Mutating an antibody against a Streptomyces isomerase

The target is an isomerase from Streptomyces, possibly a single domain of it: MSDITTTVTQYLALWNETDADKRAAGIAELFAPDAPYIDPLAAVEGHEGFGAVVAGAQEQFKGLSFELHGTVDTHHNLARFQWGLVTAPGTEPVAIGFDVLVTGDDGRIKGVYGFLDKVPGA

The starting antibody Fv, numbered sequentially along each chain, is: VH: EVKLEESGGGLVQPGGSMKLSCVASGFTFSEKDMNWVRQSPEKGLDWVAEILTKKQGGVTHYAESVKGRFTISRDDSKNSVYLQMNNLRPEDTGIYYCTPAEPSESYWGQGTLVTVSA VL: DVVMTQTPLSLPVSLGDQASISCRSSQSPGLFALFVYIHWFLQKPGQSPKLLIYKASNRASGVPERFSGSGSGTDFTLKISRVEAEDLGVYFCSQSRLFSWTFGGGTKLEIK

Co-folded model of the target and the binder:
Amino acid sequence: MSDITTTVTQYLALWNETDADKRAAGIAELFAPDAPYIDPLAAVEGHEGFGAVVAGAQEQFKGLSFELHGTVDTHHNLARFQWGLVTAPGTEPVAIGFDVLVTGDDGRIKGVYGFLDKVPGA
Amino acid sequence: EVKLEESGGGLVQPGGSMKLSCVASGFTFSEKDMNWVRQSPEKGLDWVAEILTKKQGGVTHYAESVKGRFTISRDDSKNSVYLQMNNLRPEDTGIYYCTPAEPSESYWGQGTLVTVSA
Amino acid sequence: DVVMTQTPLSLPVSLGDQASISCRSSQSPGLFALFVYIHWFLQKPGQSPKLLIYKASNRASGVPERFSGSGSGTDFTLKISRVEAEDLGVYFCSQSRLFSWTFGGGTKLEIK
């Protein structure tokens, strides 16, 4: 049985999935069809929109991976958490983001709303 | 006051080796990524290499033109960054600067001249 | 492979003139523009480069208000509202990306 913490883990794994077909399948499984993804850098909707954001991030951040930073705080259908962009597991992140992730009744992601808490060179 | 002092340059023949040093003061060196940048009349300013902080894994990055020939390293106990240069080419000639990778506080020393000539 | 193109290469002025220097990046910053920064440097004769403008429009400490930076995407501009003798030298734009840094070819600001 998947809960919203499991959904957050699966969501972060998509950012690290370099196989385009596996990533697209994972997005289709995890996201509602029209789900918005909004952060300071992009505002998109739907599976193709989110997939393009992830692909672009992977191209720009080669050699880095996304990992959970701290814990996932949840209530009802909401999760908030930080993530880190790291050079290796457990190193100090070069960037830290903060996301709110919203699920629908079927457990699929209905929206992700992000902020950046630490940026490189800032 | 921030100070950066590059040293170790000089005349070297093509194919030779040389090690540059940079001693920094006036900021917390261990918390800053460090760069080497070089300048020549022919090519202008040209980024060479970067080393991240030890906390971020001490990871190094290089310009394609020097990859495999140059090695950047740091010693936080001496507030120093180094550039080991091997298999030097005439195109490597220039004034070499070290600078912290901090956009709002980009400071440069006077540089050290490297001349690669037969 | 980012290329930074500056125009003009030489900019002759009279003291008190306005001056404008352009910098163009060969690549859009893409969806992650916040991690891509434009910086401007001034190198006076016989000196090392000094930071003038960071992150496209922020003046470094001690930089006079007559200097301003603007632009986004691929096109950036440095303006000097009234050129003074101390402003003469070579201006460089640069773009920092995660794990790389690229400089423009420079613009020499000189007296007519």

All structures and binding effects described here are computed predictions, not measurements.

1. Problem: What does heavy F29V do in CDR-H1, where F29 makes no steady contact with the target? Solution: The mutation is predicted to be neutral, and the starting design remains the current lead. V29 makes no steady contact either, which probably explains why shrinking the side chain matters so little.

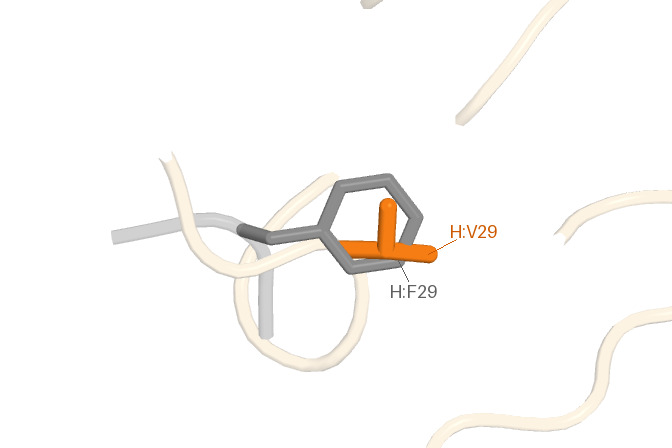
Heavy F29V, with no target residue near enough to draw; close-ups show old side chains in gray, new ones in orange and target residues in blue. In every panel, a dashed line is a polar contact in that particular model; only those that persist from model to model count as bonds in the text.

2. Problem: Heavy T53 in CDR-H2 also has no steady target contact, so how does T53R fare? Solution: It is predicted to strengthen binding and becomes the current lead. R53 hydrogen-bonds to the backbone of target A122, and nearby heavy Q56 gains a hydrogen bond to target E92. Arginine's reach likely outweighs the cost of sitting near the like charge of target K118.

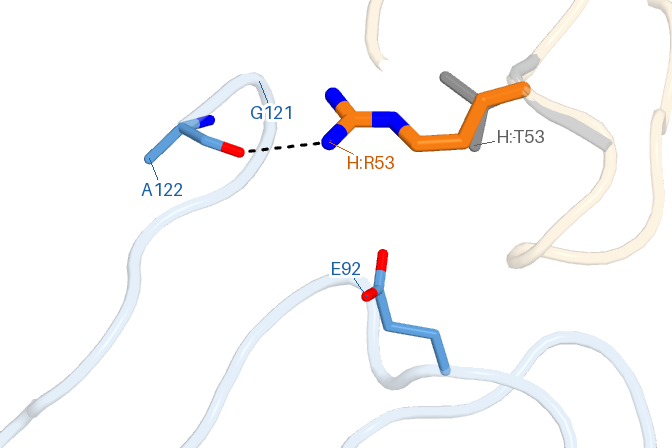
Heavy T53R with target E92, G121 and A122.

3. Problem: Light F32 in CDR-L1 grazes target L41, V53, A57 and Q60, while light R97 in CDR-L3 has no steady contact. What comes of light F32Y/R97N? Solution: The pair comes out ahead in the prediction, and both mutations are carried forward. Y32 hydrogen-bonds to target D39 and rests against D39, L41, A42, V53, G56 and A57, while N97 forms no steady contact. The hydroxyl may anchor the ring, but this round cannot separate the two mutations.

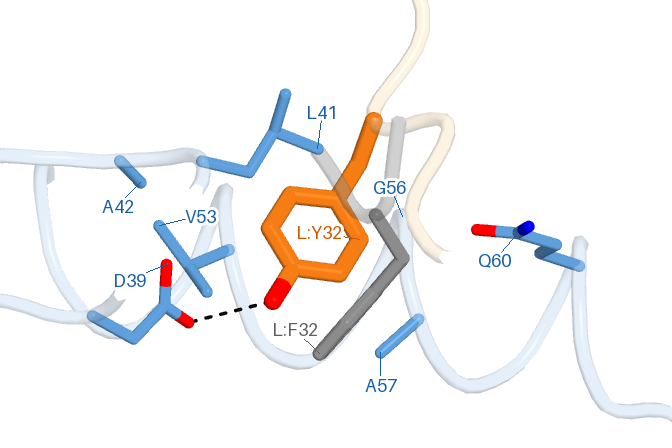
Light F32Y, with the old binder overlaid on the new pose, beside target D39, L41, A42, V53, G56, A57 and Q60.

4. Problem: Heavy L52 only brushes target T87 and V94. What is the effect of L52N? Solution: It is predicted to be strongly deleterious and is dropped. N52 has no steady contact, and heavy R53 loses its hydrogen bond to target A122. Leucine may help position CDR-H2 in a way that the smaller, polar asparagine cannot.

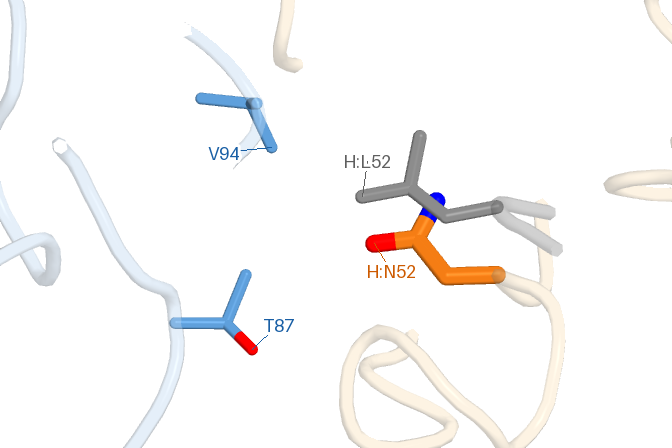
Heavy L52N with target T87 and V94.

5. Problem: Light F35 lies against target F61, A95, L116, V119 and P120, and light L98 against F61 and P120. How does F35I/L98F compare with the current lead? Solution: It falls far behind in the prediction, and neither mutation is kept. I35 touches target L41, F61 and P120 but misses A95, L116 and V119, while F98 shifts to L64 and V94. Light Y32 also loses touch with target V53 and G56. Shape seems to matter as well as hydrophobicity here, though neither mutation can be blamed alone.

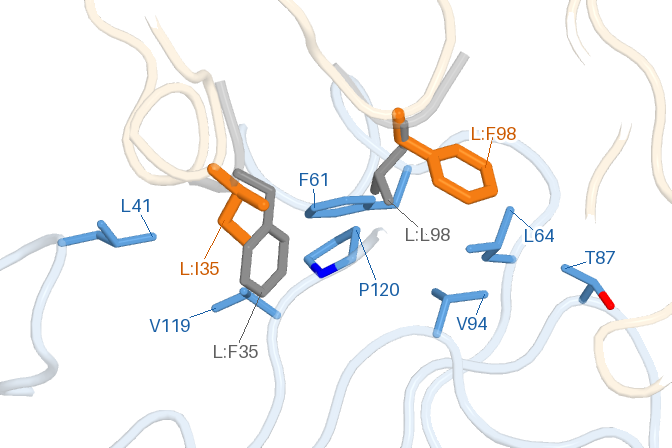
Light F35I/L98F with target L41, F61, L64, T87, V94, V119 and P120.

6. Problem: Heavy K55 rests against target E92, and their backbones share a hydrogen bond. What happens with K55N? Solution: Predicted binding weakens sharply, so K55 stays. N55 keeps the backbone bond but loses the packing, and the hydrogen bonds from heavy R53 to target A122 and heavy Q56 to target E92 disappear. Lysine's length and positive charge probably help seat the loop beside the acidic E92.

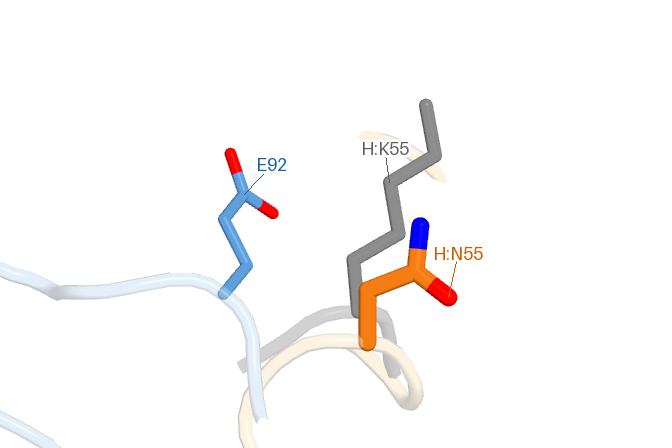
Heavy K55N with target E92.

7. Problem: Light L31 has no steady target contact in the current lead. What does L31T change? Solution: The mutation is predicted to be beneficial and is carried forward. T31 sits against target Q60, and light L34 gains contact with target P40 and F61, although light F99 loses F61. A smaller, polar residue may suit the glutamine and let CDR-L1 settle closer.

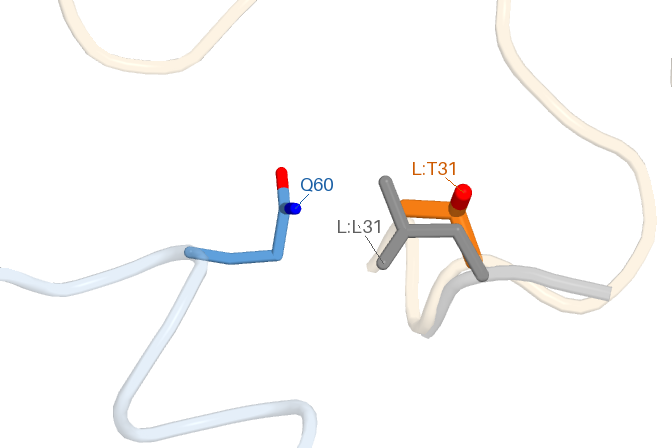
Light L31T with target Q60.

8. Problem: How does the design respond to light I38F, where I38 has no steady target contact? Solution: The prediction is about level, and I38 is retained. F38 does not engage the target either, so the added ring apparently has nothing to offer the interface.

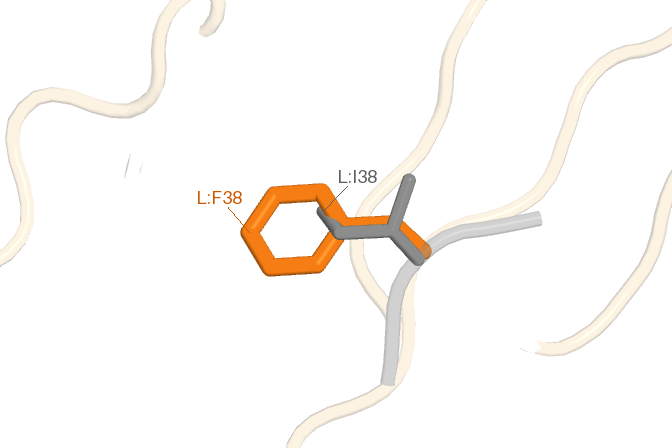
Light I38F, with no target residue near enough to draw.

9. Problem: Light L98 now touches target F61, L64 and P120. What follows from L98V? Solution: The predicted effect is neutral, leaving the current lead in place. V98 reaches only target F61, and light T31 loses target Q60, but light N97 gains a hydrogen bond to Q60. These changes may roughly cancel.

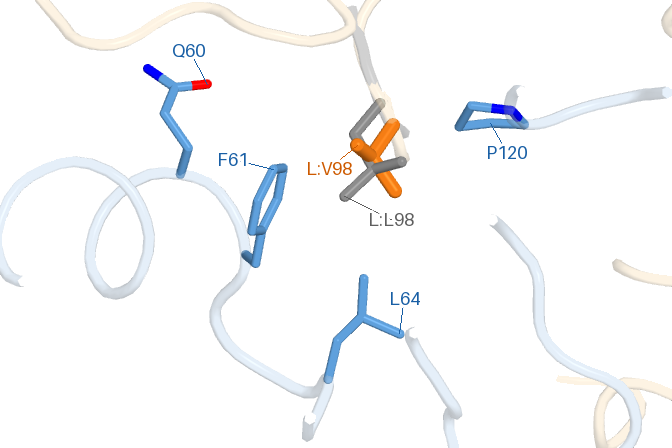
Light L98V with target Q60, F61, L64 and P120.

10. Problem: Heavy A101 in CDR-H3 makes glancing contact with target G121. Does A101T make a difference? Solution: It is expected neither to help nor to hurt, and is set aside. T101 sits more firmly against G121, but a glycine probably offers too little surface for that to count.

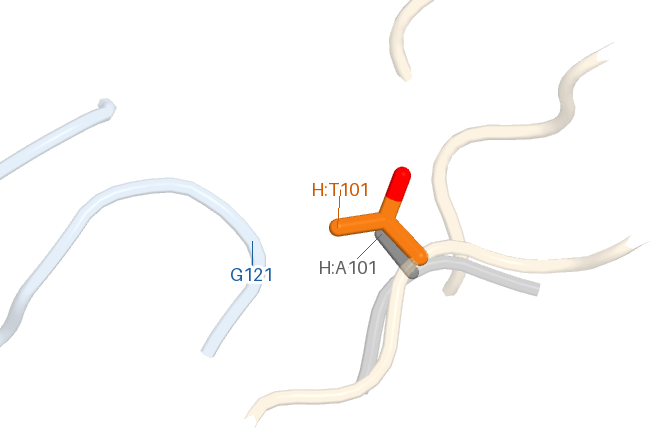
Heavy A101T with target G121.

11. Problem: Light Y37 skims target L116 and V119. Where does Y37F leave the design? Solution: Predicted binding is about the same, so Y37 stays. F37 leans on target V119, and light Y32 picks up packing against target D39. The hydroxyl at light position 37 seems dispensable.

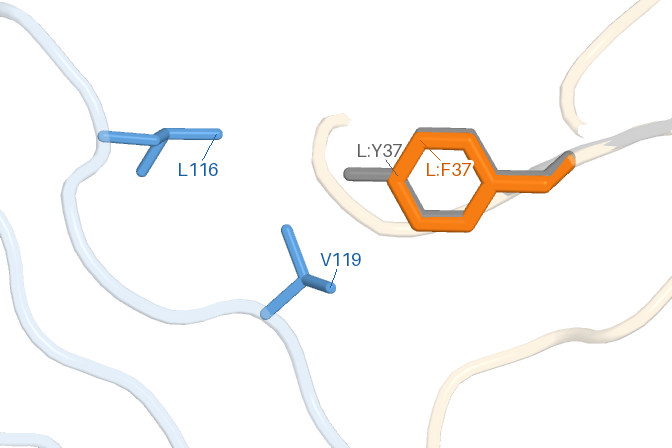
Light Y37F with target L116 and V119.

12. Problem: In the current lead, heavy R53 forms a salt bridge with target E92, hydrogen-bonds to the backbones of G121 and A122, and lies near K118. What does R53S do? Solution: It is predicted to weaken binding and is discarded. S53 makes no steady contact, and heavy Q56 loses its hydrogen bond to target E92. Like the original threonine, serine is probably too short to reach these partners, and it has no charge to pair with E92.

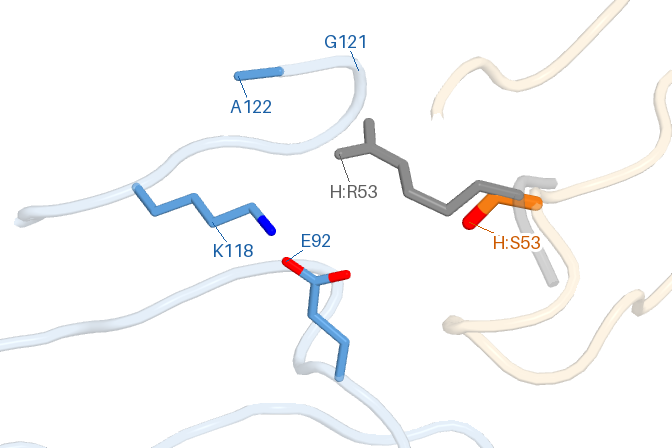
Heavy R53S with target E92, K118, G121 and A122.

13. Problem: Light Y32 hydrogen-bonds to target D39 and contacts L41, V53, G56, A57 and F61. What is the result of Y32F? Solution: The reversion is expected to hurt, so Y32 is kept. F32 loses the hydrogen bond and only grazes target L41, V53 and Q60. Because light N97 is unchanged, this round isolates the hydroxyl and suggests that its bond to D39 holds the ring in place.

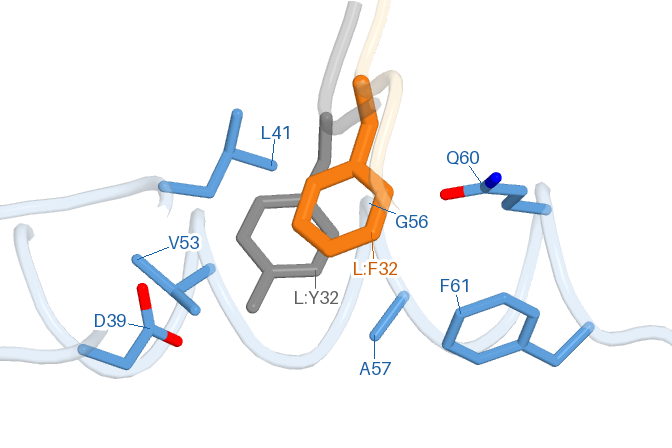
Light Y32F with target D39, L41, V53, G56, A57, Q60 and F61.

14. Problem: Heavy Q56 hydrogen-bonds to target E92 and the P93 backbone, bonds through its own backbone to T87, and lies against E92 and V94. How does Q56Y fare? Solution: It comes out behind in the prediction and is not adopted. Y56 keeps the T87 bond, contacts target E92, P93 and V94, and hydrogen-bonds to K118. However, glutamine's bonds to E92 and P93 are gone, and the salt bridge to E92 passes from heavy R53 to heavy K55. The ring likely disturbs a polar network that the amide fits better.

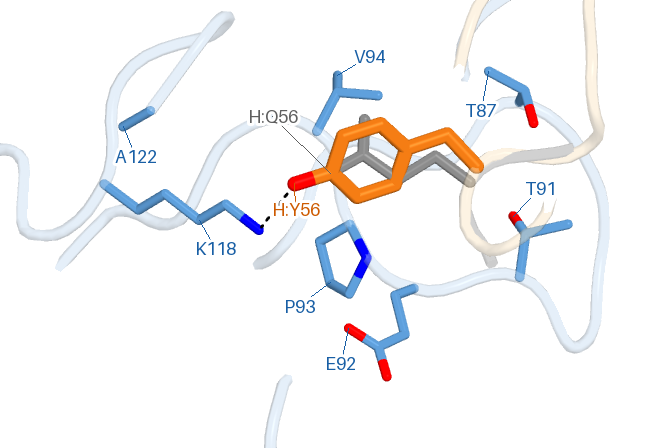
Heavy Q56Y with target T87, T91, E92, P93, V94, K118 and A122.

15. Problem: Heavy P103 in CDR-H3 rests on target G121 and A122. What does P103Y bring? Solution: The mutation is predicted to be neutral, and the current lead stands. Y103 touches target P120 instead, and light F99 regains target F61, while heavy R53 loses its salt bridge to target E92. The gains and losses plausibly offset each other.

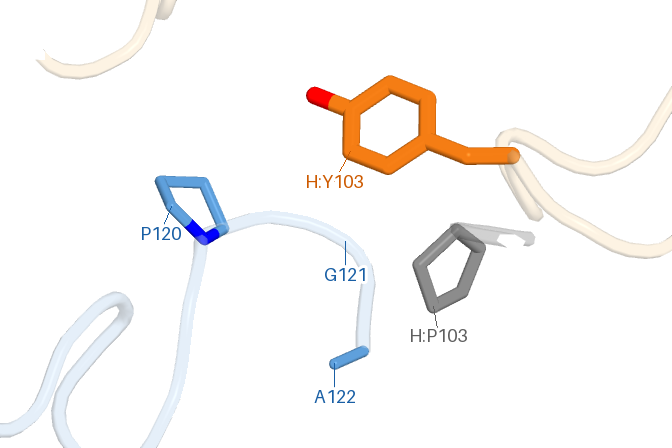
Heavy P103Y with target P120, G121 and A122.

The best design carries heavy T53R and light L31T/F32Y/R97N. It comes out far ahead of the start in the prediction, with a confidently modelled interface. Its sequence is: VH: EVKLEESGGGLVQPGGSMKLSCVASGFTFSEKDMNWVRQSPEKGLDWVAEILRKKQGGVTHYAESVKGRFTISRDDSKNSVYLQMNNLRPEDTGIYYCTPAEPSESYWGQGTLVTVSA VL: DVVMTQTPLSLPVSLGDQASISCRSSQSPGTYALFVYIHWFLQKPGQSPKLLIYKASNRASGVPERFSGSGSGTDFTLKISRVEAEDLGVYFCSQSNLFSWTFGGGTKLEIK

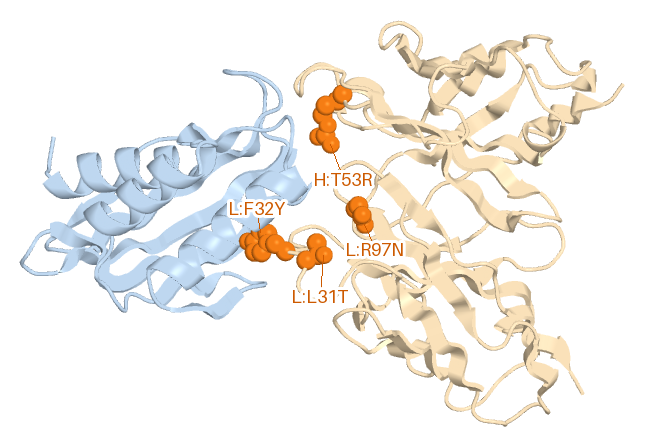
The final complex, with the target in pale blue, the binder in pale orange and side chains that differ from the start as orange spheres.

Against this target, the predictions favor a polar grip from CDR-H2 and a mostly hydrophobic one from the light chain. Around target E92 and the G121–A122 backbone, they prefer long, positively charged side chains at heavy 53 and 55 and a glutamine at heavy 56, with leucine at heavy 52 in apparent support. On the light chain, they favor a tyrosine at 32 to reach target D39 and a small, polar threonine at 31 beside target Q60. Light L34, F35, L98 and F99 cover the nonpolar patch that includes target L41, F61, L64, L116 and P120, with valine also tolerated at light 98.

The predictions argue against short polar residues at heavy 52, 53 and 55, a tyrosine at heavy 56, removing the hydroxyl of light Y32, and the light F35I/L98F combination. The mutations tried at heavy 29, 101 and 103 and at light 37 and 38 offer no clear predicted gain.